# Nanobody design against a 2'-5' RNA ligase from Actinomycetes

Target sequence: MTMTRTRERGELEGQVMLLLWENEGTLSARELQALFSEPVPAYTTLMTALTRLEKKGRVVRSGPSPRKLRFAATRSDDQHAGDSMRTALDKAGDRQAALLSFAGNLSSDDVALLRKAFGEESAPSHP

Starting nanobody, numbered sequentially rather than by an antibody scheme: DVQLQASGGGSVQAGGSLRLSCVASQNISNINVLGWYRQVPGSQRERVALILRRLTEYAGSVEGRFTISRDNAKNSIYLQMNNLKPEDSAVYYCRAVDDDDYWGQGTQVTVSS

The two are predicted to dock like this:
Amino acid sequence: MTMTRTRERGELEGQVMLLLWENEGTLSARELQALFSEPVPAYTTLMTALTRLEKKGRVVRSGPSPRKLRFAATRSDDQHAGDSMRTALDKAGDRQAALLSFAGNLSSDDVALLRKAFGEESAPSHP
Amino acid sequence: DVQLQASGGGSVQAGGSLRLSCVASQNISNINVLGWYRQVPGSQRERVALILRRLTEYAGSVEGRFTISRDNAKNSIYLQMNNLKPEDSAVYYCRAVDDDDYWGQGTQVTVSS
């Protein structure tokens, strides 16, 4: 049984999202291509994936001209908030006390969100 | 267009060191992705080391032995190669990527036992 193109394309979109989340700022398609491990997707295949992700609202494109397109994940504000929380935790003199205080003040809605969508904890250990 | 010229290759005994240099024809301070790749005849070109802005990545086979760096004042990219092994023998190519993809001409590294 040979592998289908549909499975390959869905896997590629996931890899693109991981690269965009791991690398802050905007990236060109060429920069994204260079960041892939083997096998490296063809440029046109990568552009198709980016276009599909943009249509799904997962990616935004920008740039000064049609030849200099750059791409970013649409949730950079959420990532920035998460980094700020981790920084605050890293500055705490007693990390355990800070975590317990934070957890004790969460609403039930926030707890549900942490289980489901908020996959990134502020740094789990301090220095 | 950015032109890259690689140099610094040569022959060295196993355990030795070499430093590769790659000089760009234009200012590279705005180039986000810089890299070194290598190729052995009959094989595909493989990524050895990469800079994205301030982050670096290395192939597992060279991690801890090789260091990629940039010097924006000299428009140069470097690869410091320590504790060289015969399997490191290859033609090494520098690469610069922004909206376009630029490659150097390559420099031969030969590591003898």

Every structure and outcome here is a computed prediction, not a laboratory measurement.

## 1. Asp99Tyr

The binder's Asp99, in CDR3, packs against target Lys68 and forms a salt bridge with target Arg70. The predicted effect of Asp99Tyr is an increase in binding over the starting design.

Tyrosine lies against target Ser28, Lys68, Leu69 and Arg70, and hydrogen-bonds to Arg70. Its broad ring probably gains more in packing than the lost charge was worth. This candidate becomes the reference, the design on which further changes are made.

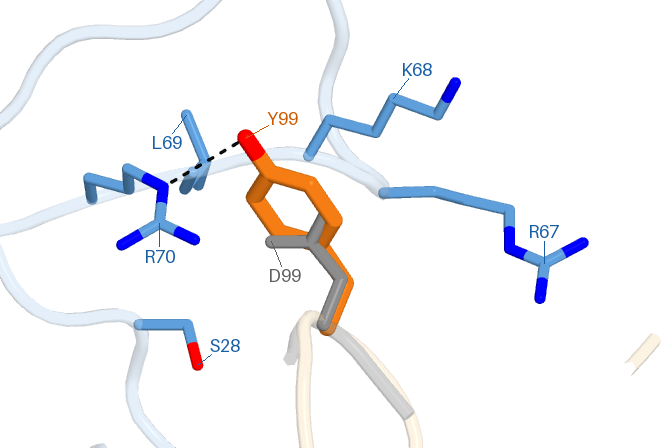
Asp99Tyr beside target Ser28 and Arg67 to Arg70, with the old side chain gray, the new one orange and target residues blue. Each close-up shows one of several predicted models, with close polar atoms joined by dashes; some don't hold up in repeat predictions, and the text doesn't count them.

## 2. Val33Ile + Val97Thr

In the binder, Val33 (CDR1) rests on target Glu31, and Val97 (CDR3) on target Arg30 and Glu31. The variant should, by prediction, bind less tightly than the reference.

Ile33 additionally reaches target Ala34 and Leu35, while Thr97 keeps valine's partners, so the contacts do not explain the drop. Neither change is kept.

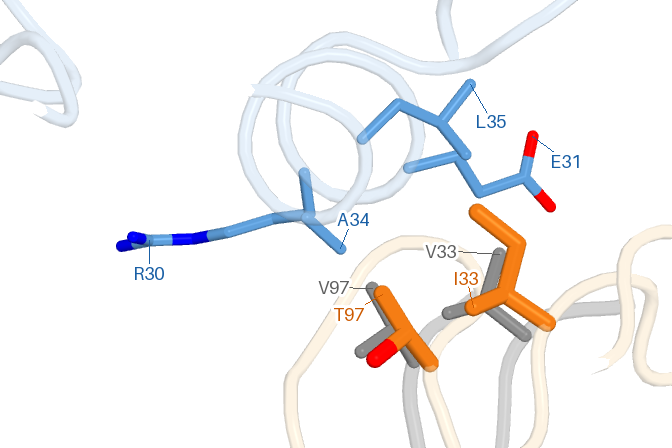
Val33Ile and Val97Thr with target Arg30, Glu31, Ala34 and Leu35.

## 3. Leu52Phe + Leu55Arg

Both changes are in CDR2, where Leu52 packs against target Asn23 and Leu35, and Leu55 has no consistent contact. In the model, this variant probably binds more strongly.

Phe52 adds target Leu27 to leucine's partners, and Arg55 hydrogen-bonds to target Asn23. Fuller coverage of the target's leucines and the new polar link could each help. Both changes enter the reference.

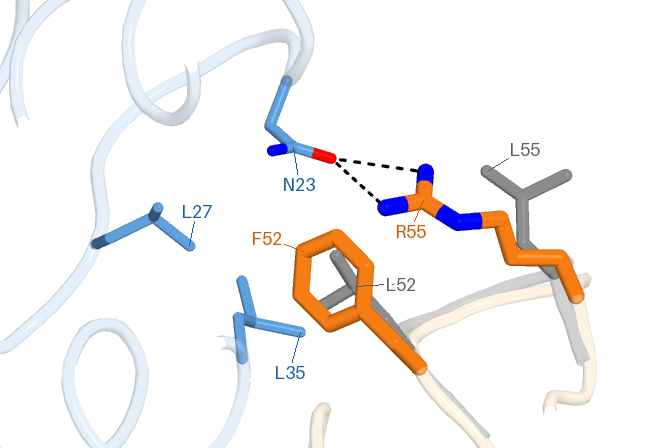
Leu52Phe and Leu55Arg with target Asn23, Leu27 and Leu35.

## 4. Arg95Trp + Val97Ser

In CDR3, Arg95 grazes target Gln33 and Ala34, while Val97 sits against target Arg30 and Glu31. The pair is predicted to leave binding about as it is.

Trp95 packs against target Ala34, as binder Val33 now does, but Ser97 only brushes target Arg30. Gains and losses may cancel. The reference stays.

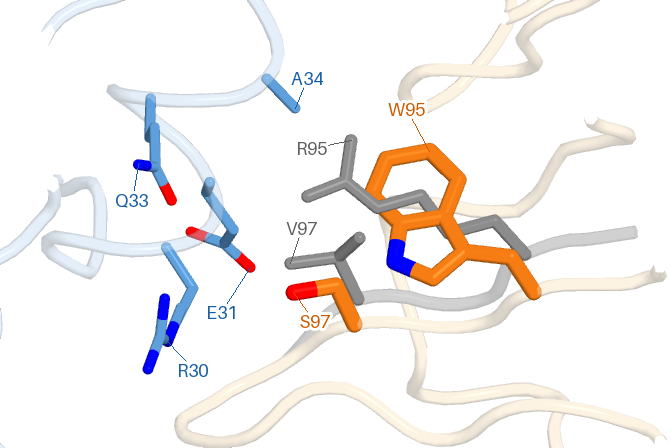
Arg95Trp and Val97Ser with target Arg30, Glu31, Gln33 and Ala34.

## 5. Val33Ala + Leu50Phe + Asp101Gln

The binder's Val33 contacts target Glu31, Leu50 (CDR2) skims target Ala34 and Leu35, and Asp101 (CDR3) forms a salt bridge with target Arg30. The computed effect is an increase in binding.

Phe50 settles onto target Ala34 and Leu35, and binder Phe52 gains target Glu31. Ala33 loses steady contact, and Gln101 only grazes target Arg30. Better nonpolar packing on the helix may outweigh the salt bridge, though no single change can be credited. All three join the reference.

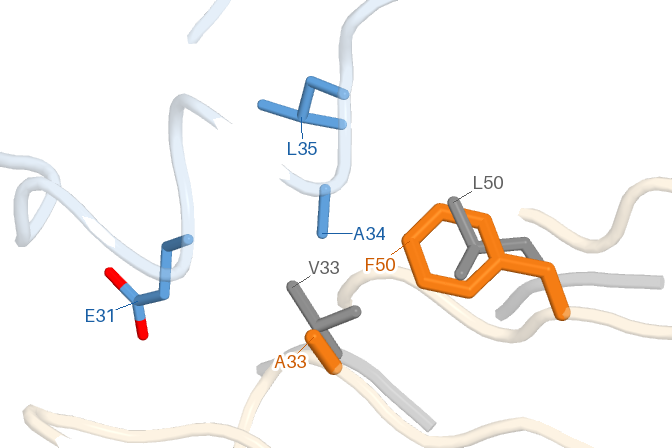
Val33Ala and Leu50Phe with target Glu31, Ala34 and Leu35.

## 6. Arg55Lys

The binder's Arg55 hydrogen-bonds to target Asn23. The lysine variant is expected to bind about as well as the reference.

Lys55 keeps the positive charge but makes only glancing contact with target Glu22 and Asn23, suggesting that the hydrogen bond contributes little. Arg55 stays.

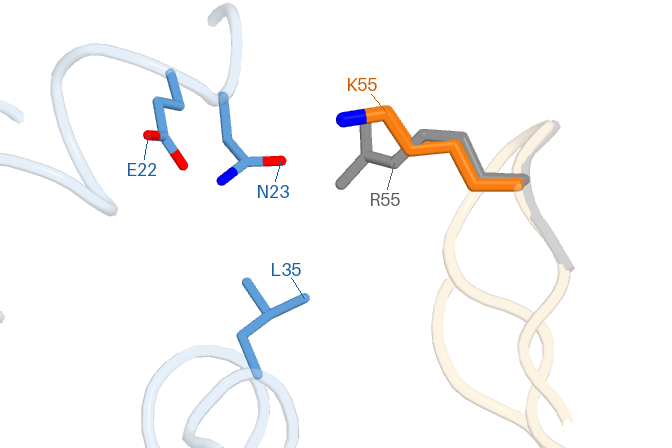
Arg55Lys with target Glu22, Asn23 and Leu35.

## 7. Arg95Thr + Tyr99Gly

The binder's Arg95 lightly touches target Ala34, and Tyr99 covers target Ser28 and Lys68 to Arg70. This variant probably binds far less strongly, according to the prediction.

Thr95 has no steady partner, and Gly99 merely brushes target Arg30 and Arg67. Binder Asp98 loses its backbone hydrogen bond to target Ser28, and binder Phe50 and Val97 lose some packing. A new salt bridge from binder Asp100 to target Arg30 does not compensate. Removing the ring is the likelier cause, and both changes are dropped.

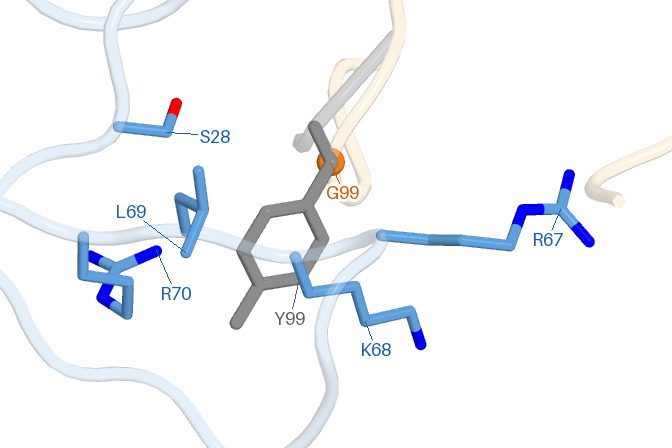
Tyr99Gly with target Ser28 and Arg67 to Arg70.

## 8. Phe52Leu + Asp98Thr + Tyr99Asn

The binder's Phe52 packs against target Leu27, Glu31 and Leu35. In CDR3, Asp98 bonds through its backbone to target Ser28, next to Tyr99 on the target's Lys68 to Arg70 stretch. Together, the changes are predicted to weaken binding greatly.

Thr98 keeps the backbone bond, and Leu52 trades target Glu31 for Asn23. Asn99 contacts target Arg67, Lys68 and the Leu69 backbone, but leaves Ser28 and Arg70. Binder Asn32 and Arg55 lose their hydrogen bonds. Giving up two aromatic rings plausibly loosens the interface, and the reference stands.

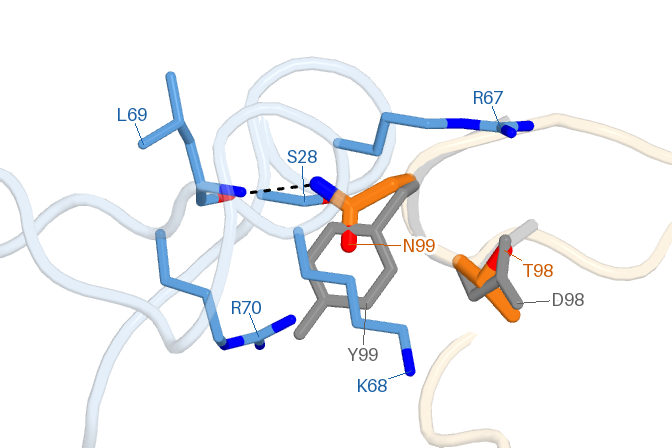
Asp98Thr and Tyr99Asn with target Ser28 and Arg67 to Arg70.

## 9. Asp98Thr

This change now comes alone, at the binder residue whose backbone bonds to target Ser28. The modelled effect on binding is essentially none.

The bond persists, as suits a contact that needs no particular side chain. This points to positions 52 and 99 for the loss in candidate 8. Asp98 is retained.

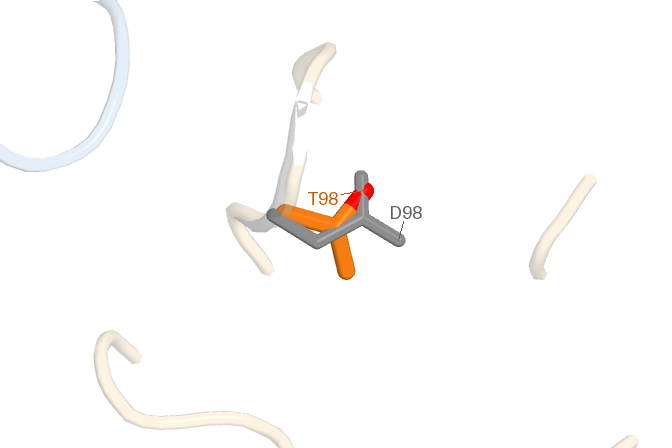
Asp98Thr, with no target residue close enough to be drawn.

## 10. Ala33Val + Phe52Leu + Asp100Asn

The binder's Ala33 has no steady contact, Phe52 covers target Leu27, Glu31 and Leu35, and Asp100 (CDR3) grazes target Arg30. The variant should bind less tightly than the reference, as modelled.

Val33 regains target Glu31 and Asn100 remains peripheral. Leu52 reaches only target Asn23 and Leu35, and binder Phe50 slips off target Ala34. Thinner CDR2 packing is a likely cause. None of the changes is kept.

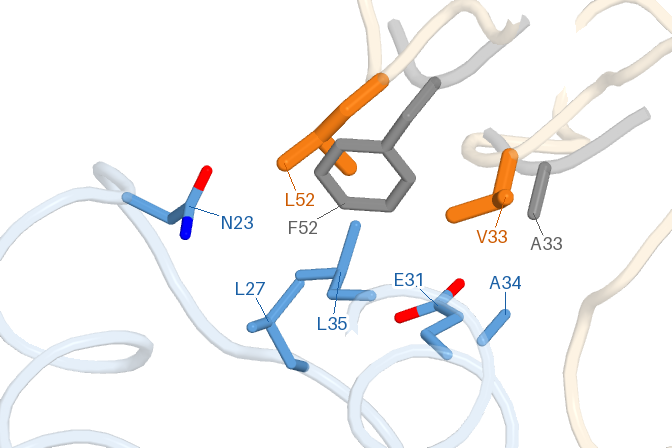
Ala33Val and Phe52Leu with target Asn23, Leu27, Glu31, Ala34 and Leu35.

## 11. Asn32Gln + Asp100Asn + Gln101Phe

The binder's Asn32 (CDR1) hydrogen-bonds to target Glu31, while Asp100 and Gln101 just reach target Arg30. In the prediction, this variant probably binds about as strongly.

Gln32 preserves the bond, Asn100 stays marginal, and Phe101 packs against target Arg30 and Gln33. Binder Phe52 loses target Glu31, and binder Arg53 loses its bond to the target's Thr26 backbone, perhaps offsetting the added packing. The reference is unchanged.

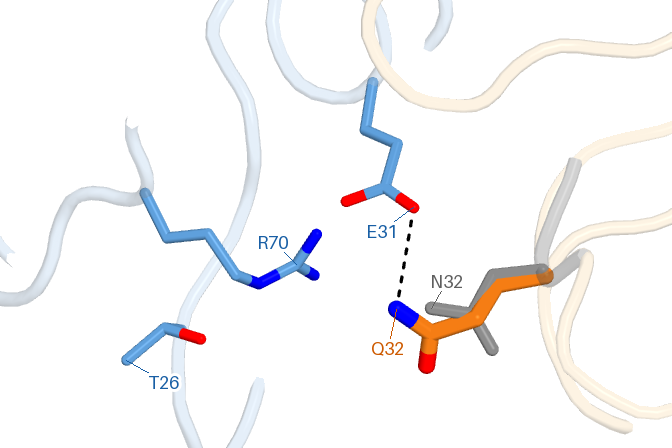
Asn32Gln with target Thr26, Glu31 and Arg70.

## 12. Asn32Tyr + Phe50Glu + Phe52Leu

The binder's Asn32 bonds to target Glu31, Phe50 lies on target Ala34 and Leu35, and Phe52 adjoins it on the same helix. These changes are predicted to weaken binding severely.

No reliable bound arrangement emerges, so new contacts cannot be described. A charge facing a nonpolar patch, a bulky residue at 32 and the missing ring at 52 could each contribute. All are discarded.

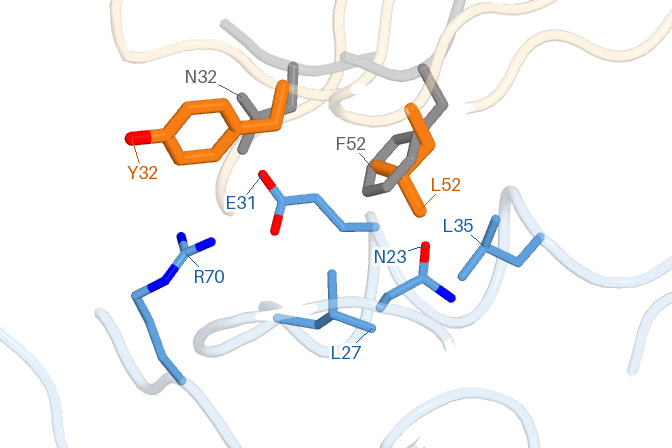
Asn32Tyr and Phe52Leu with target Asn23, Leu27, Glu31, Leu35 and Arg70.

## 13. Phe52Thr

The binder's Phe52, against target Leu27, Glu31 and Leu35, is the only residue changed. The predicted result is a large decrease in binding.

Thr52 scarcely reaches target Asn23 and Leu35. Binder Asn32 loses its bond to target Glu31, and binder Arg53 its bonds to the backbone of target Glu24 and Thr26, although binder Arg55 gains a salt bridge with target Glu22. The ring seems both to fill space and to steady its neighbors. Phe52 stays.

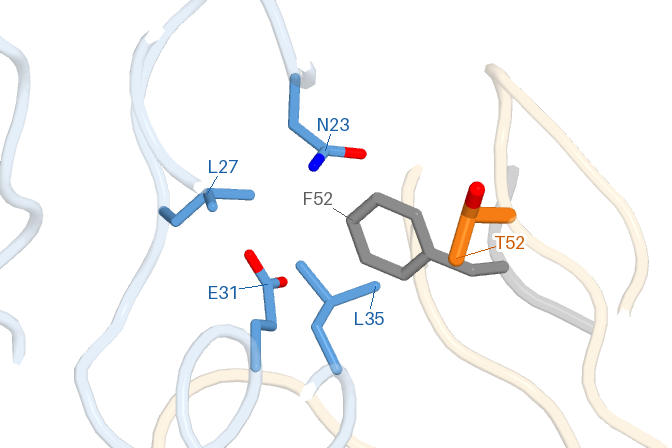
Phe52Thr with target Asn23, Leu27, Glu31 and Leu35.

## 14. Phe52Ser

Serine replaces the same binder ring over target Leu27, Glu31 and Leu35. The variant is expected to bind far less tightly than the reference.

Ser52 only grazes target Leu35, and the binder shifts, again losing the Asn32 and Arg53 hydrogen bonds. New bonds from binder Arg47 and Arg54 to the target backbone do not make up for this. A small polar side chain apparently cannot anchor CDR2, and the change is dropped.

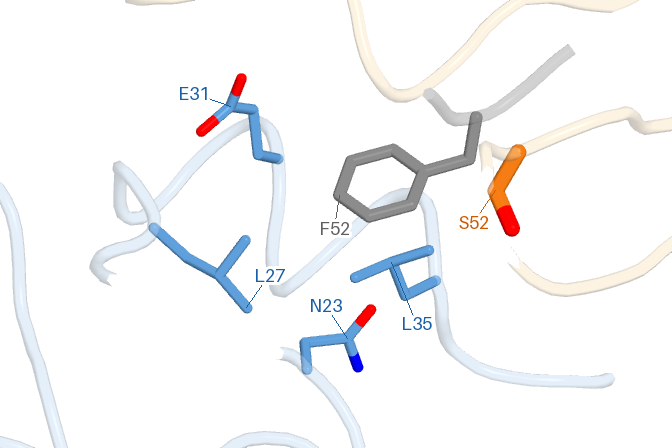
Phe52Ser with target Asn23, Leu27, Glu31 and Leu35.

## 15. Asn32Glu + Phe50Leu + Phe52His

The binder's Asn32 bonds to target Glu31, while Phe50 and Phe52 together cover target Leu27, Glu31, Ala34 and Leu35. As computed, this variant probably binds less strongly.

Glu32 forms a salt bridge with target Arg70 but sits near the like-charged Glu31. Leu50 has little contact. His52 hydrogen-bonds to target Glu31 and packs against Leu35, leaving Leu27. Repulsion and reduced packing may outweigh the new polar links. The reference holds.

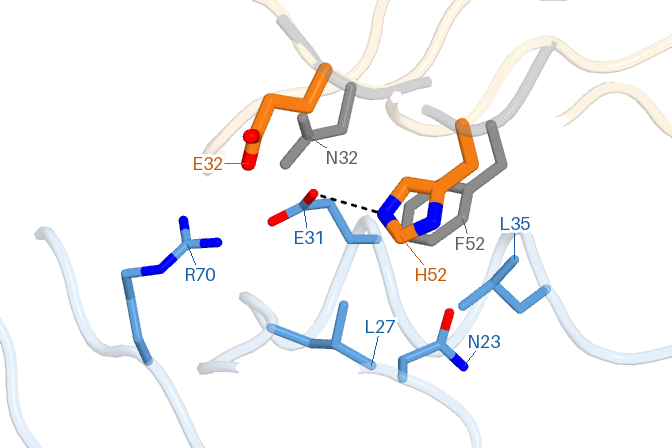
Asn32Glu and Phe52His with target Asn23, Leu27, Glu31, Leu35 and Arg70.

## 16. Phe52Asn + Gln101Met

The binder's Phe52 rests on target Leu27, Glu31 and Leu35, and Gln101 skims target Arg30. The pair is predicted to weaken binding sharply.

Met101 packs against target Arg30, but Asn52 hardly meets target Asn23 and Leu35. Binder Asn32, Phe50 and Arg53 all lose contacts. The resemblance to candidates 13 and 14 implicates position 52. Neither change is adopted.

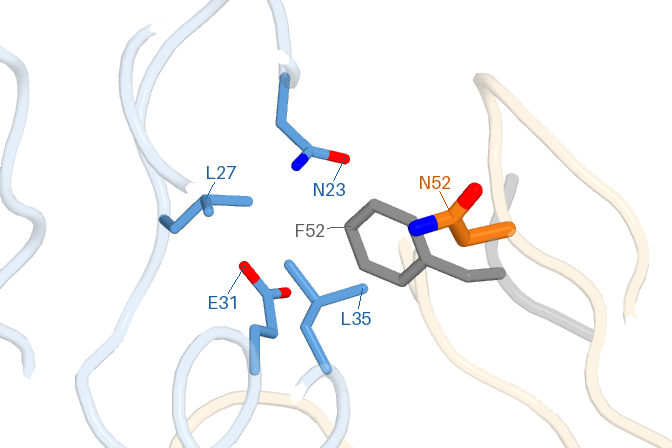
Phe52Asn with target Asn23, Leu27, Glu31 and Leu35.

## 17. Phe52Leu + Tyr99Asp + Gln101Asp

Three binder positions revert to their starting residues: Phe52 on the target's leucines, Tyr99 on its Ser28 and Lys68 to Arg70, and Gln101 near its Arg30. The computed effect is a large decrease in binding.

Asp99 recovers the salt bridge with target Arg70 but packs only against Lys68, and Asp101 just brushes target Arg30. Leu52 loses target Glu31, as does binder Asn32. Charge again seems a poor substitute for aromatic packing, and the reference is retained.

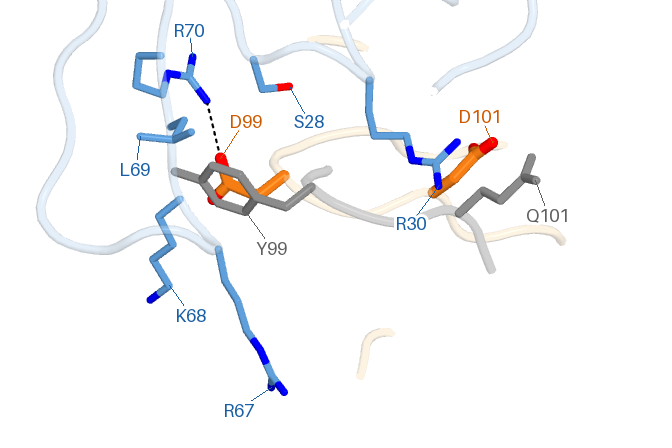
Tyr99Asp and Gln101Asp with target Ser28, Arg30 and Arg67 to Arg70.

## The final design and what the target favors

The best design is candidate 5, carrying Val33Ala + Leu50Phe + Leu52Phe + Leu55Arg + Asp99Tyr + Asp101Gln. It is predicted to bind far better than the start, with a confidently modelled interface.

Final sequence: DVQLQASGGGSVQAGGSLRLSCVASQNISNINALGWYRQVPGSQRERVAFIFRRRTEYAGSVEGRFTISRDNAKNSIYLQMNNLKPEDSAVYYCRAVDYDQYWGQGTQVTVSS

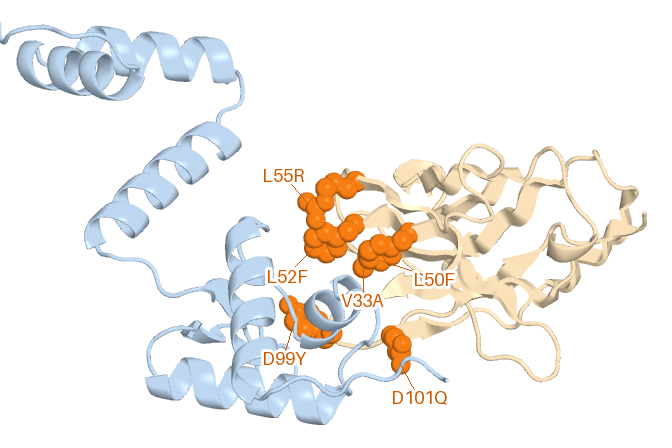
The final complex, with the target pale blue, the binder pale orange and side chains that differ from the start as orange spheres.

The predictions favor two aromatic anchors on the binder: phenylalanine at 52, over target Leu27, Glu31 and Leu35, and tyrosine at 99, across target Ser28 and Lys68 to Arg70. Single changes support both. Phenylalanine at 50 appears to suit target Ala34 and Leu35, though it never changes alone.

Around these, the modelled interface uses an amide at binder position 32 for target Glu31, Val97 against target Arg30 and Glu31, and bonds from binder Arg53 and framework Arg47 to the target backbone. Binder position 55 accepts lysine and 98 accepts threonine, while 100 and 101 look permissive.

The predictions argue against small polar residues at 52, against trading the ring at 99 for a salt bridge and, less certainly, against acidic residues at 32 or 50.